The target is the flavin prenyltransferase UbiX.

Target sequence: MRAFVGITGASGVIYGVRLLSALRKLGVEVHLSVSRNAWGILKREVGVGKPELVSAADYYWEEDDLEAPPASGSFKIDATAIVPCSTKTLAAVANGLTTNLITRAAEVALKERRRLVLVIRESPLSLVHIRNMELVAAAGAVVMPASPPFYHKPSTIDEVVDFFVGRILDAMGIEHELIERWGADRIKGRRNM

Starting minibinder sequence: SAEEEAEATRYRNIQRLQFLVDTGQIEGENAEEAERLMRELQLIDSAAEMERRVEAFMEFVRQ

Predicted complex (target, then binder):
Amino acid sequence: MRAFVGITGASGVIYGVRLLSALRKLGVEVHLSVSRNAWGILKREVGVGKPELVSAADYYWEEDDLEAPPASGSFKIDATAIVPCSTKTLAAVANGLTTNLITRAAEVALKERRRLVLVIRESPLSLVHIRNMELVAAAGAVVMPASPPFYHKPSTIDEVVDFFVGRILDAMGIEHELIERWGADRIKGRRNM
Amino acid sequence: SAEEEAEATRYRNIQRLQFLVDTGQIEGENAEEAERLMRELQLIDSAAEMERRVEAFMEFVRQ
């Protein structure tokens, strides 16, 4: 299983950081790229520096390295997640603008019909943001606003974040056990055979 | 305010330490010490003292 994770310049980089931790524990081969604007937010919100973040991934590619393997459709990435996806990155993907390796990896995922998950953290939303979300969804991306639920009764911020990371993994098609499934007990022993 | 800065510093340092443990960058007895440090950070009121404790720990584990 090979994943590309892009971290871009929006509040909520904790979701990207926890996704990296989860993917590493699951033994997924991770290719990481981080936009220039995301590094300051990572330091401010999570306290993680570049050496520490890079060490969590199997491969790290600079955002301006358009010759890196993730830039090619012949390098098979099974799932691409941009977490968080800035409104700048959303606009670039929505309009087919290759501005860096992260937007290129998203473009490759769309044209190869592979999984693309865009986690948006922006509130309020302008109509421009909403139209860009419509465009990427029509192109085949999963648009995930960072609006985690509370029905699992979280008592900590970590529980809120980890539940949402589990939903990101679901959208990426990666099996995990971060969340309890609604109604799973009710199908136990009910398979028709 | 000083309390707001202390809370932000506490949160940020706990998240960093947890990430390093979860990704295997801090292991074994050092991971146990990191978890102890995360609990101790709940009791420290000064942002500067929290930063000193965490950086001293990080220097130790990276030798």

All structures and binding outcomes here are computed predictions, not laboratory measurements.

What does L20F, in the binder's first helix, do?

Prediction: Binding is expected to be much weaker. Binder L20 rests against target E52, and with phenylalanine the calculation finds no reliable binding arrangement. The rigid ring may be too bulky here. The starting design remains the running best.

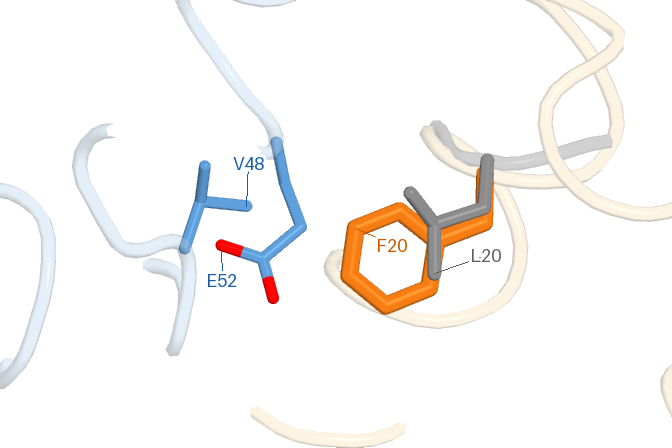
L20F beside target V48 and E52, with the old side chain gray, the new one orange and target residues blue. In every panel, a dashed line is a polar contact in that particular model; the text goes by what most predictions agree on, which may be fewer bonds.

How does T23E, further along that helix, fare?

Prediction: It is strongly disfavored by the calculation. Binder T23 nestles against target S21, R24 and A56, with a backbone hydrogen bond to R24. The candidate cannot be placed with confidence, perhaps because glutamate is too long for this site.

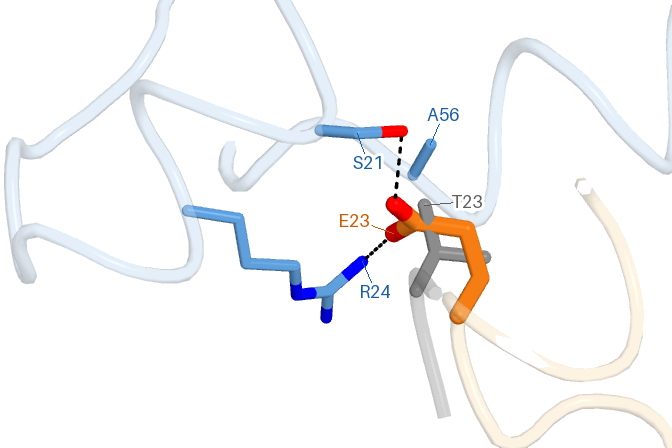
T23E with target S21, R24 and A56.

What follows from R12W, in the first helix?

Prediction: The candidate ranks far lower. Binder R12 lies along target R44, V46 and G47. Tryptophan leaves the binding mode uncertain; its broad ring may be unable to follow this surface as flexible arginine does.

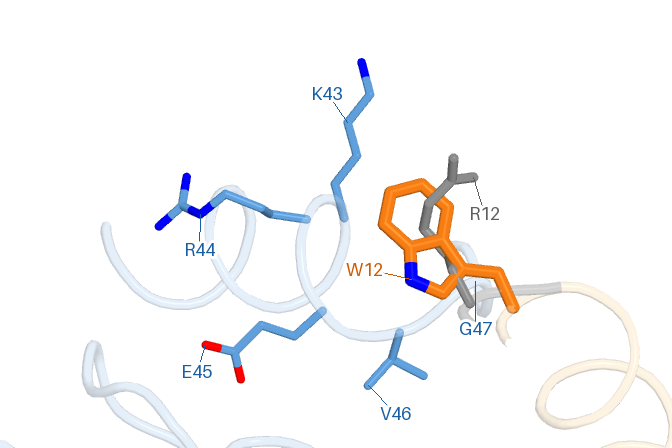
R12W beside the target stretch from K43 to G47.

Does M50I, in the third helix, make a difference?

Prediction: The ranking is essentially unchanged. Neither side chain keeps a lasting contact with the target, which may explain the indifference. The change is not carried forward.

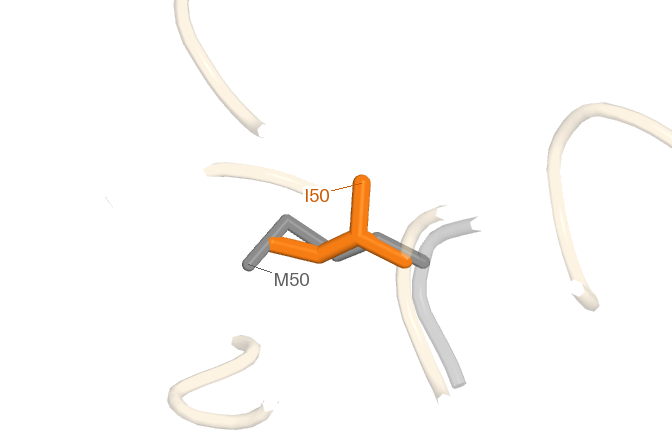
M50I, with no target residue near enough to draw.

What happens with F19H, in the first helix?

Prediction: It is predicted to diminish binding sharply. Binder F19 sits on a hydrophobic patch formed by target V17, V48, L53 and A56. Histidine yields no trustworthy complex, suggesting that a smaller, polar ring suits this patch poorly.

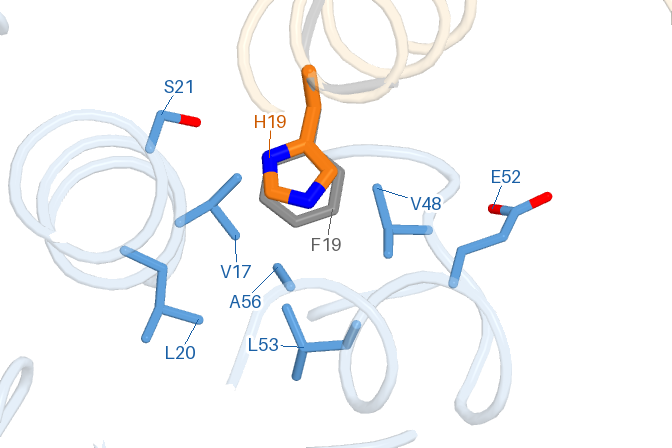
F19H laid onto the earlier design's pose, near target V17, V48, L53 and A56.

How does the charge reversal R12E compare with the running best?

Prediction: It ranks far below the starting design. Binder E12 only grazes target K43 and the R44, V46 and G47 surface that arginine covers. Binder R16 gains packing against target E52, but binder Q15 loses its contact with target I14 and its hydrogen bond to D158. The shorter side chain appears to loosen neighboring interactions too.

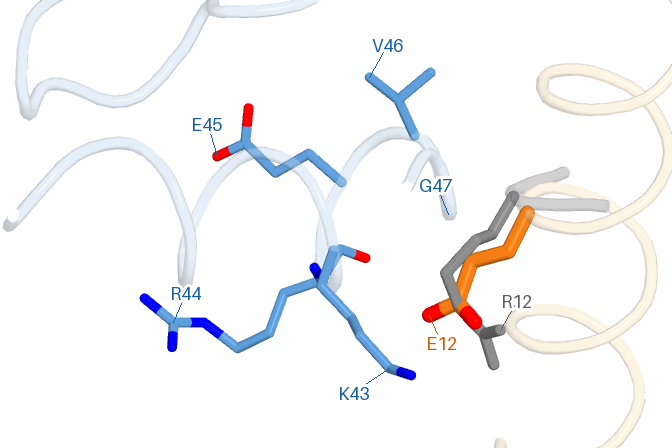
R12E with target K43, R44, E45, V46 and G47.

What is the effect of D22T, late in the first helix?

Prediction: The predicted effect is negative. Binder D22 leans on target K25 and forms a salt bridge with it. Threonine instead hydrogen bonds to target S21, which apparently does not repay the lost charge pairing.

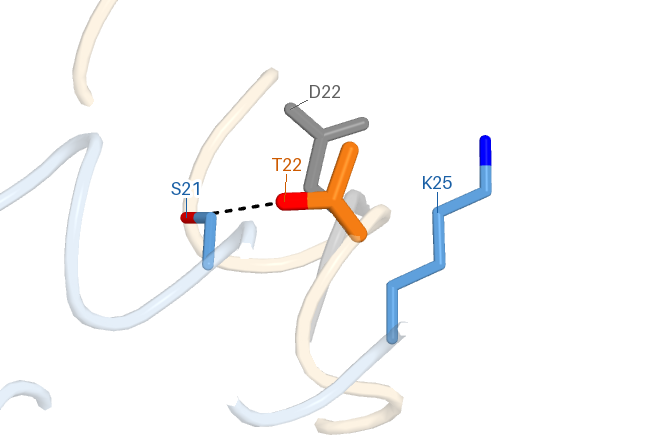
D22T near target S21 and K25.

How does the calculation treat T23W?

Prediction: The candidate is expected to be a far weaker binder. Threonine's fit against target S21, R24 and A56 gives way to an uncertain placement. Taken with T23E, this suggests that the site has little room for a large side chain, whether charged or aromatic.

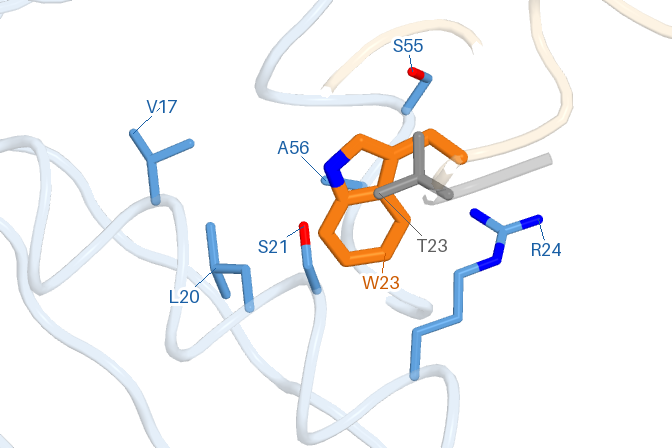
T23W among target V17, L20, S21, R24, S55 and A56.

What about D22G, which removes the side chain?

Prediction: It is disfavored by the calculation. Glycine only brushes target S21 and K25, although binder Q18 gains a hydrogen bond to target D158. Both changes at position 22 give up the K25 salt bridge, their likely shared cost. Glycine may also destabilize the helix.

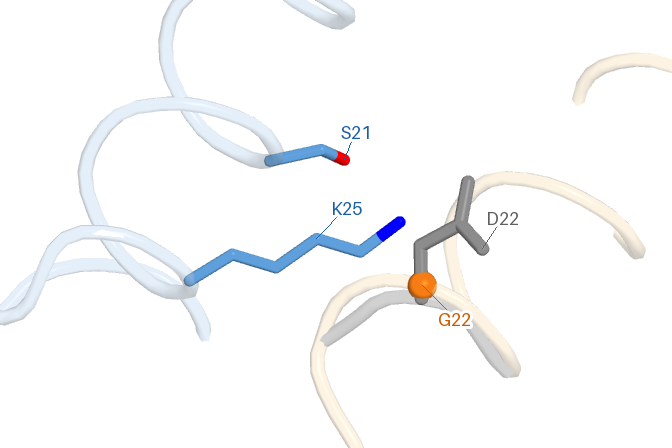
D22G with target S21 and K25.

Where does L20A rank?

Prediction: It ranks far lower. Alanine does not maintain leucine's contact with target E52, which binder M58 now touches. Binder Q15 also loses target I14, and binder R16 comes near the like charge of target K43. With L20F, this suggests that the position needs a side chain of intermediate size.

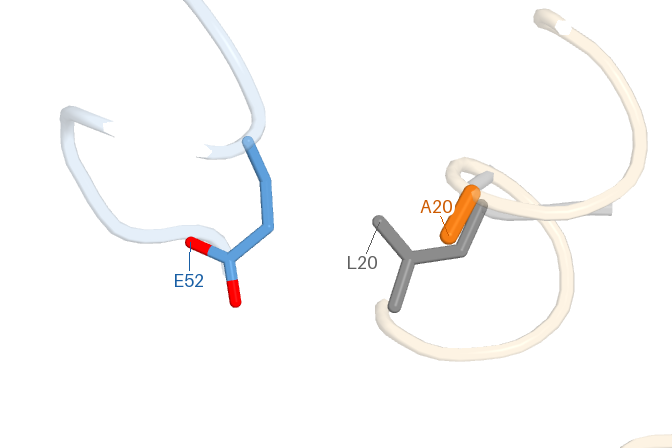
L20A beside target E52.

What does F19V do?

Prediction: The predicted effect is strongly negative. No dependable arrangement emerges to replace phenylalanine's contacts with target V17, V48, L53 and A56. Valine is hydrophobic but small, so this result and F19H together imply that the patch needs both size and nonpolar character.

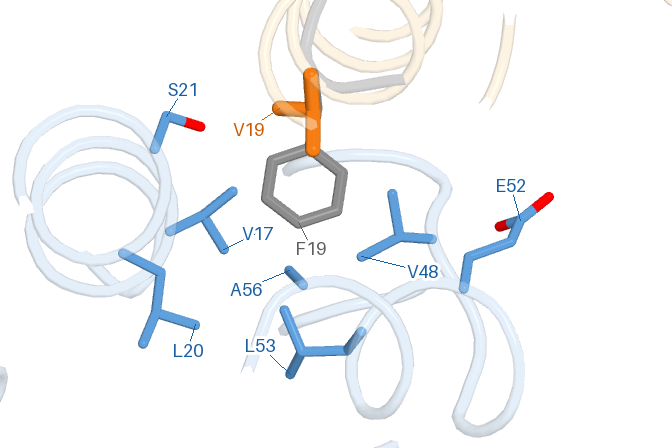
F19V with target residues including V17, V48, L53 and A56.

How does Q25V, in the loop after the first helix, fare?

Prediction: It is predicted to diminish binding greatly. Binder Q25 touches target E52 and S55 and hydrogen bonds to the E52 backbone. Valine has no side-chain amide and keeps only the S55 contact. A new hydrogen bond from binder R16 to the backbone of target G47 seemingly cannot compensate.

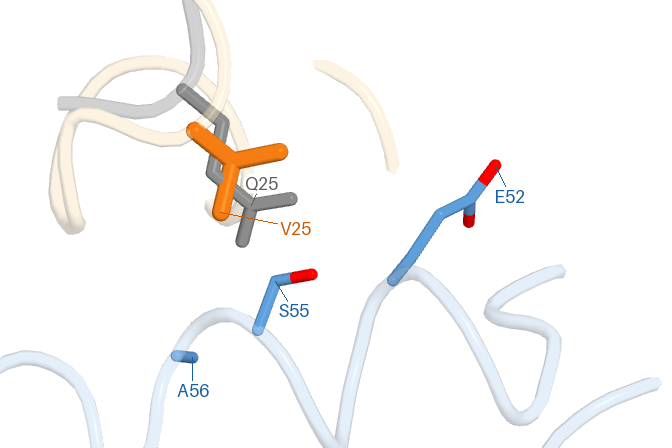
Q25V near target E52, S55 and A56.

What comes of Y11F, in the first helix?

Prediction: It is predicted to boost binding over the starting design. Binder Y11 only skims target I14, E45 and I157, whereas phenylalanine settles against I14 and I157. Removing the hydroxyl probably lets the ring sit more comfortably on these hydrophobic side chains. This candidate becomes the running best.

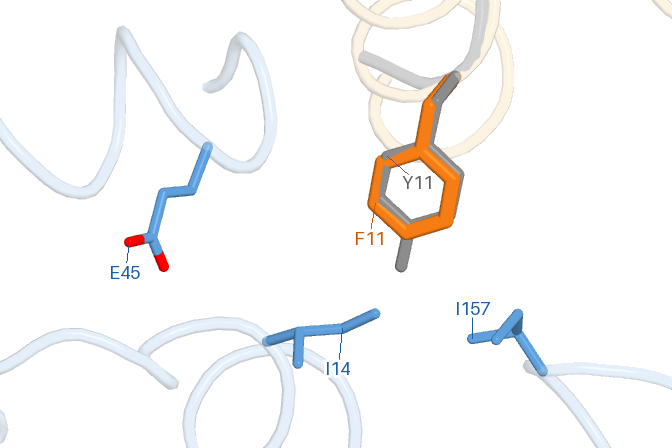
Y11F with target I14, E45 and I157.

With Y11F in place, what does Q15H in the same helix do?

Prediction: The candidate is expected to be a weaker binder. In the running best, binder Q15 touches target I14 and V46 and hydrogen bonds to R18 and D158. Histidine retains only the I14 and D158 interactions, perhaps because its ring cannot bridge both polar partners as the flexible amide does. Glutamine stays.

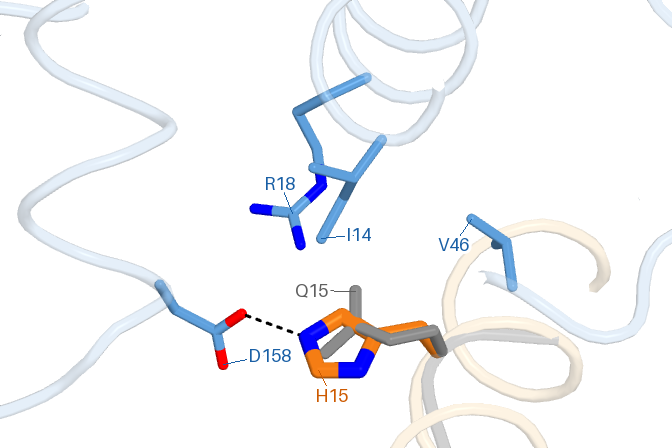
Q15H among target I14, R18, V46 and D158.

How does L43Q, in the second helix, affect the Y11F design?

Prediction: It is favored by the calculation. Neither leucine nor glutamine has a persistent target contact here, so the contacts do not explain the gain. An effect on the binder's own fold or surface is possible. The running best now carries Y11F and L43Q.

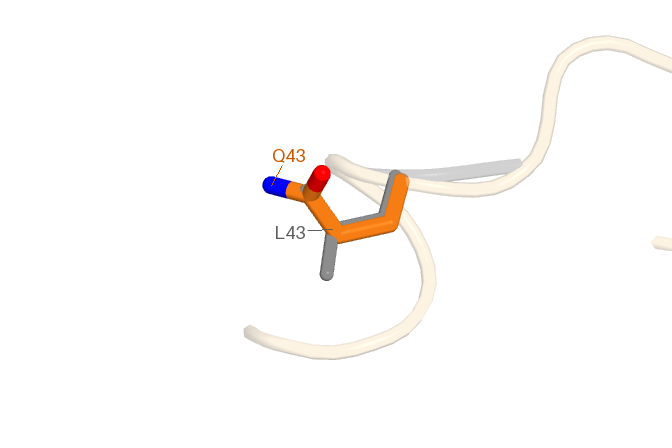
L43Q, with no target residue close enough to show.

What happens when the loop change Q25N joins those two?

Prediction: The candidate ranks far lower. Binder Q25 hydrogen bonds to the backbone of target E52 and rests on S55, while the shorter asparagine hydrogen bonds to S55 instead. Q25V loses the same backbone bond, so reaching it probably matters more than simply having an amide. The change is dropped.

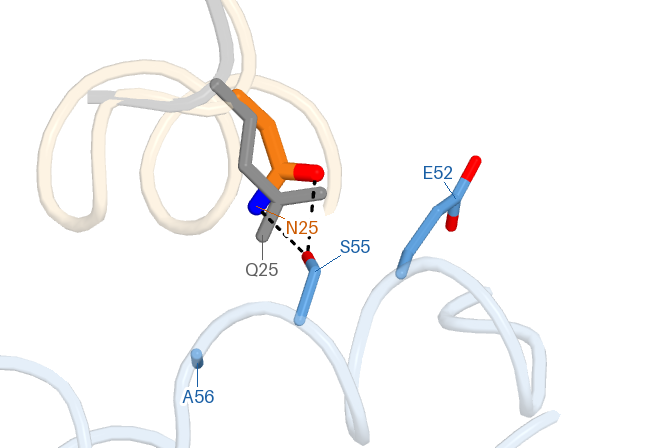
Q25N beside target E52, S55 and A56.

The best design overall carries Y11F and L43Q. It ranks far higher than the start, and its interface is predicted with confidence.

Final sequence: SAEEEAEATRFRNIQRLQFLVDTGQIEGENAEEAERLMRELQQIDSAAEMERRVEAFMEFVRQ

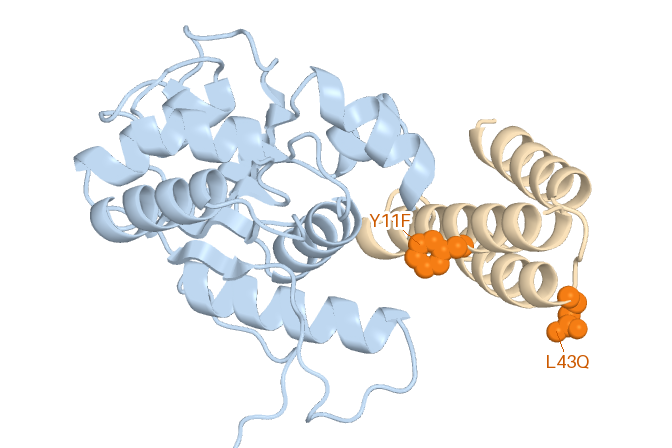
The whole final complex, with the target pale blue, the binder pale orange and the side chains changed by Y11F and L43Q as orange spheres.

Against UbiX, the predictions favor an interface carried by the binder's first helix and the following loop. They prefer nonpolar aromatic rings at two binder positions: F11 against target I14 and I157, and F19 against target V17, V48, L53 and A56. Nearby, size appears decisive, with medium-sized binder L20 on target E52 and compact binder T23 against target S21, R24 and A56.

Among the binder's polar residues, the predictions favor long R12 along target R44 to G47, Q15 bridging target R18 and D158, acidic D22 paired with target K25, and Q25 reaching the backbone of target E52. Binder R16, never itself changed, adds a salt bridge to target E52 and a backbone hydrogen bond to target V46. Away from the interface, glutamine is preferred to leucine at binder position 43.

The calculations advise against bulky side chains at binder positions 20 and 23, a small or polar one at 19, alanine at 20, tryptophan or glutamate at 12, histidine at 15, loss of the acid at 22 and a shorter side chain at 25.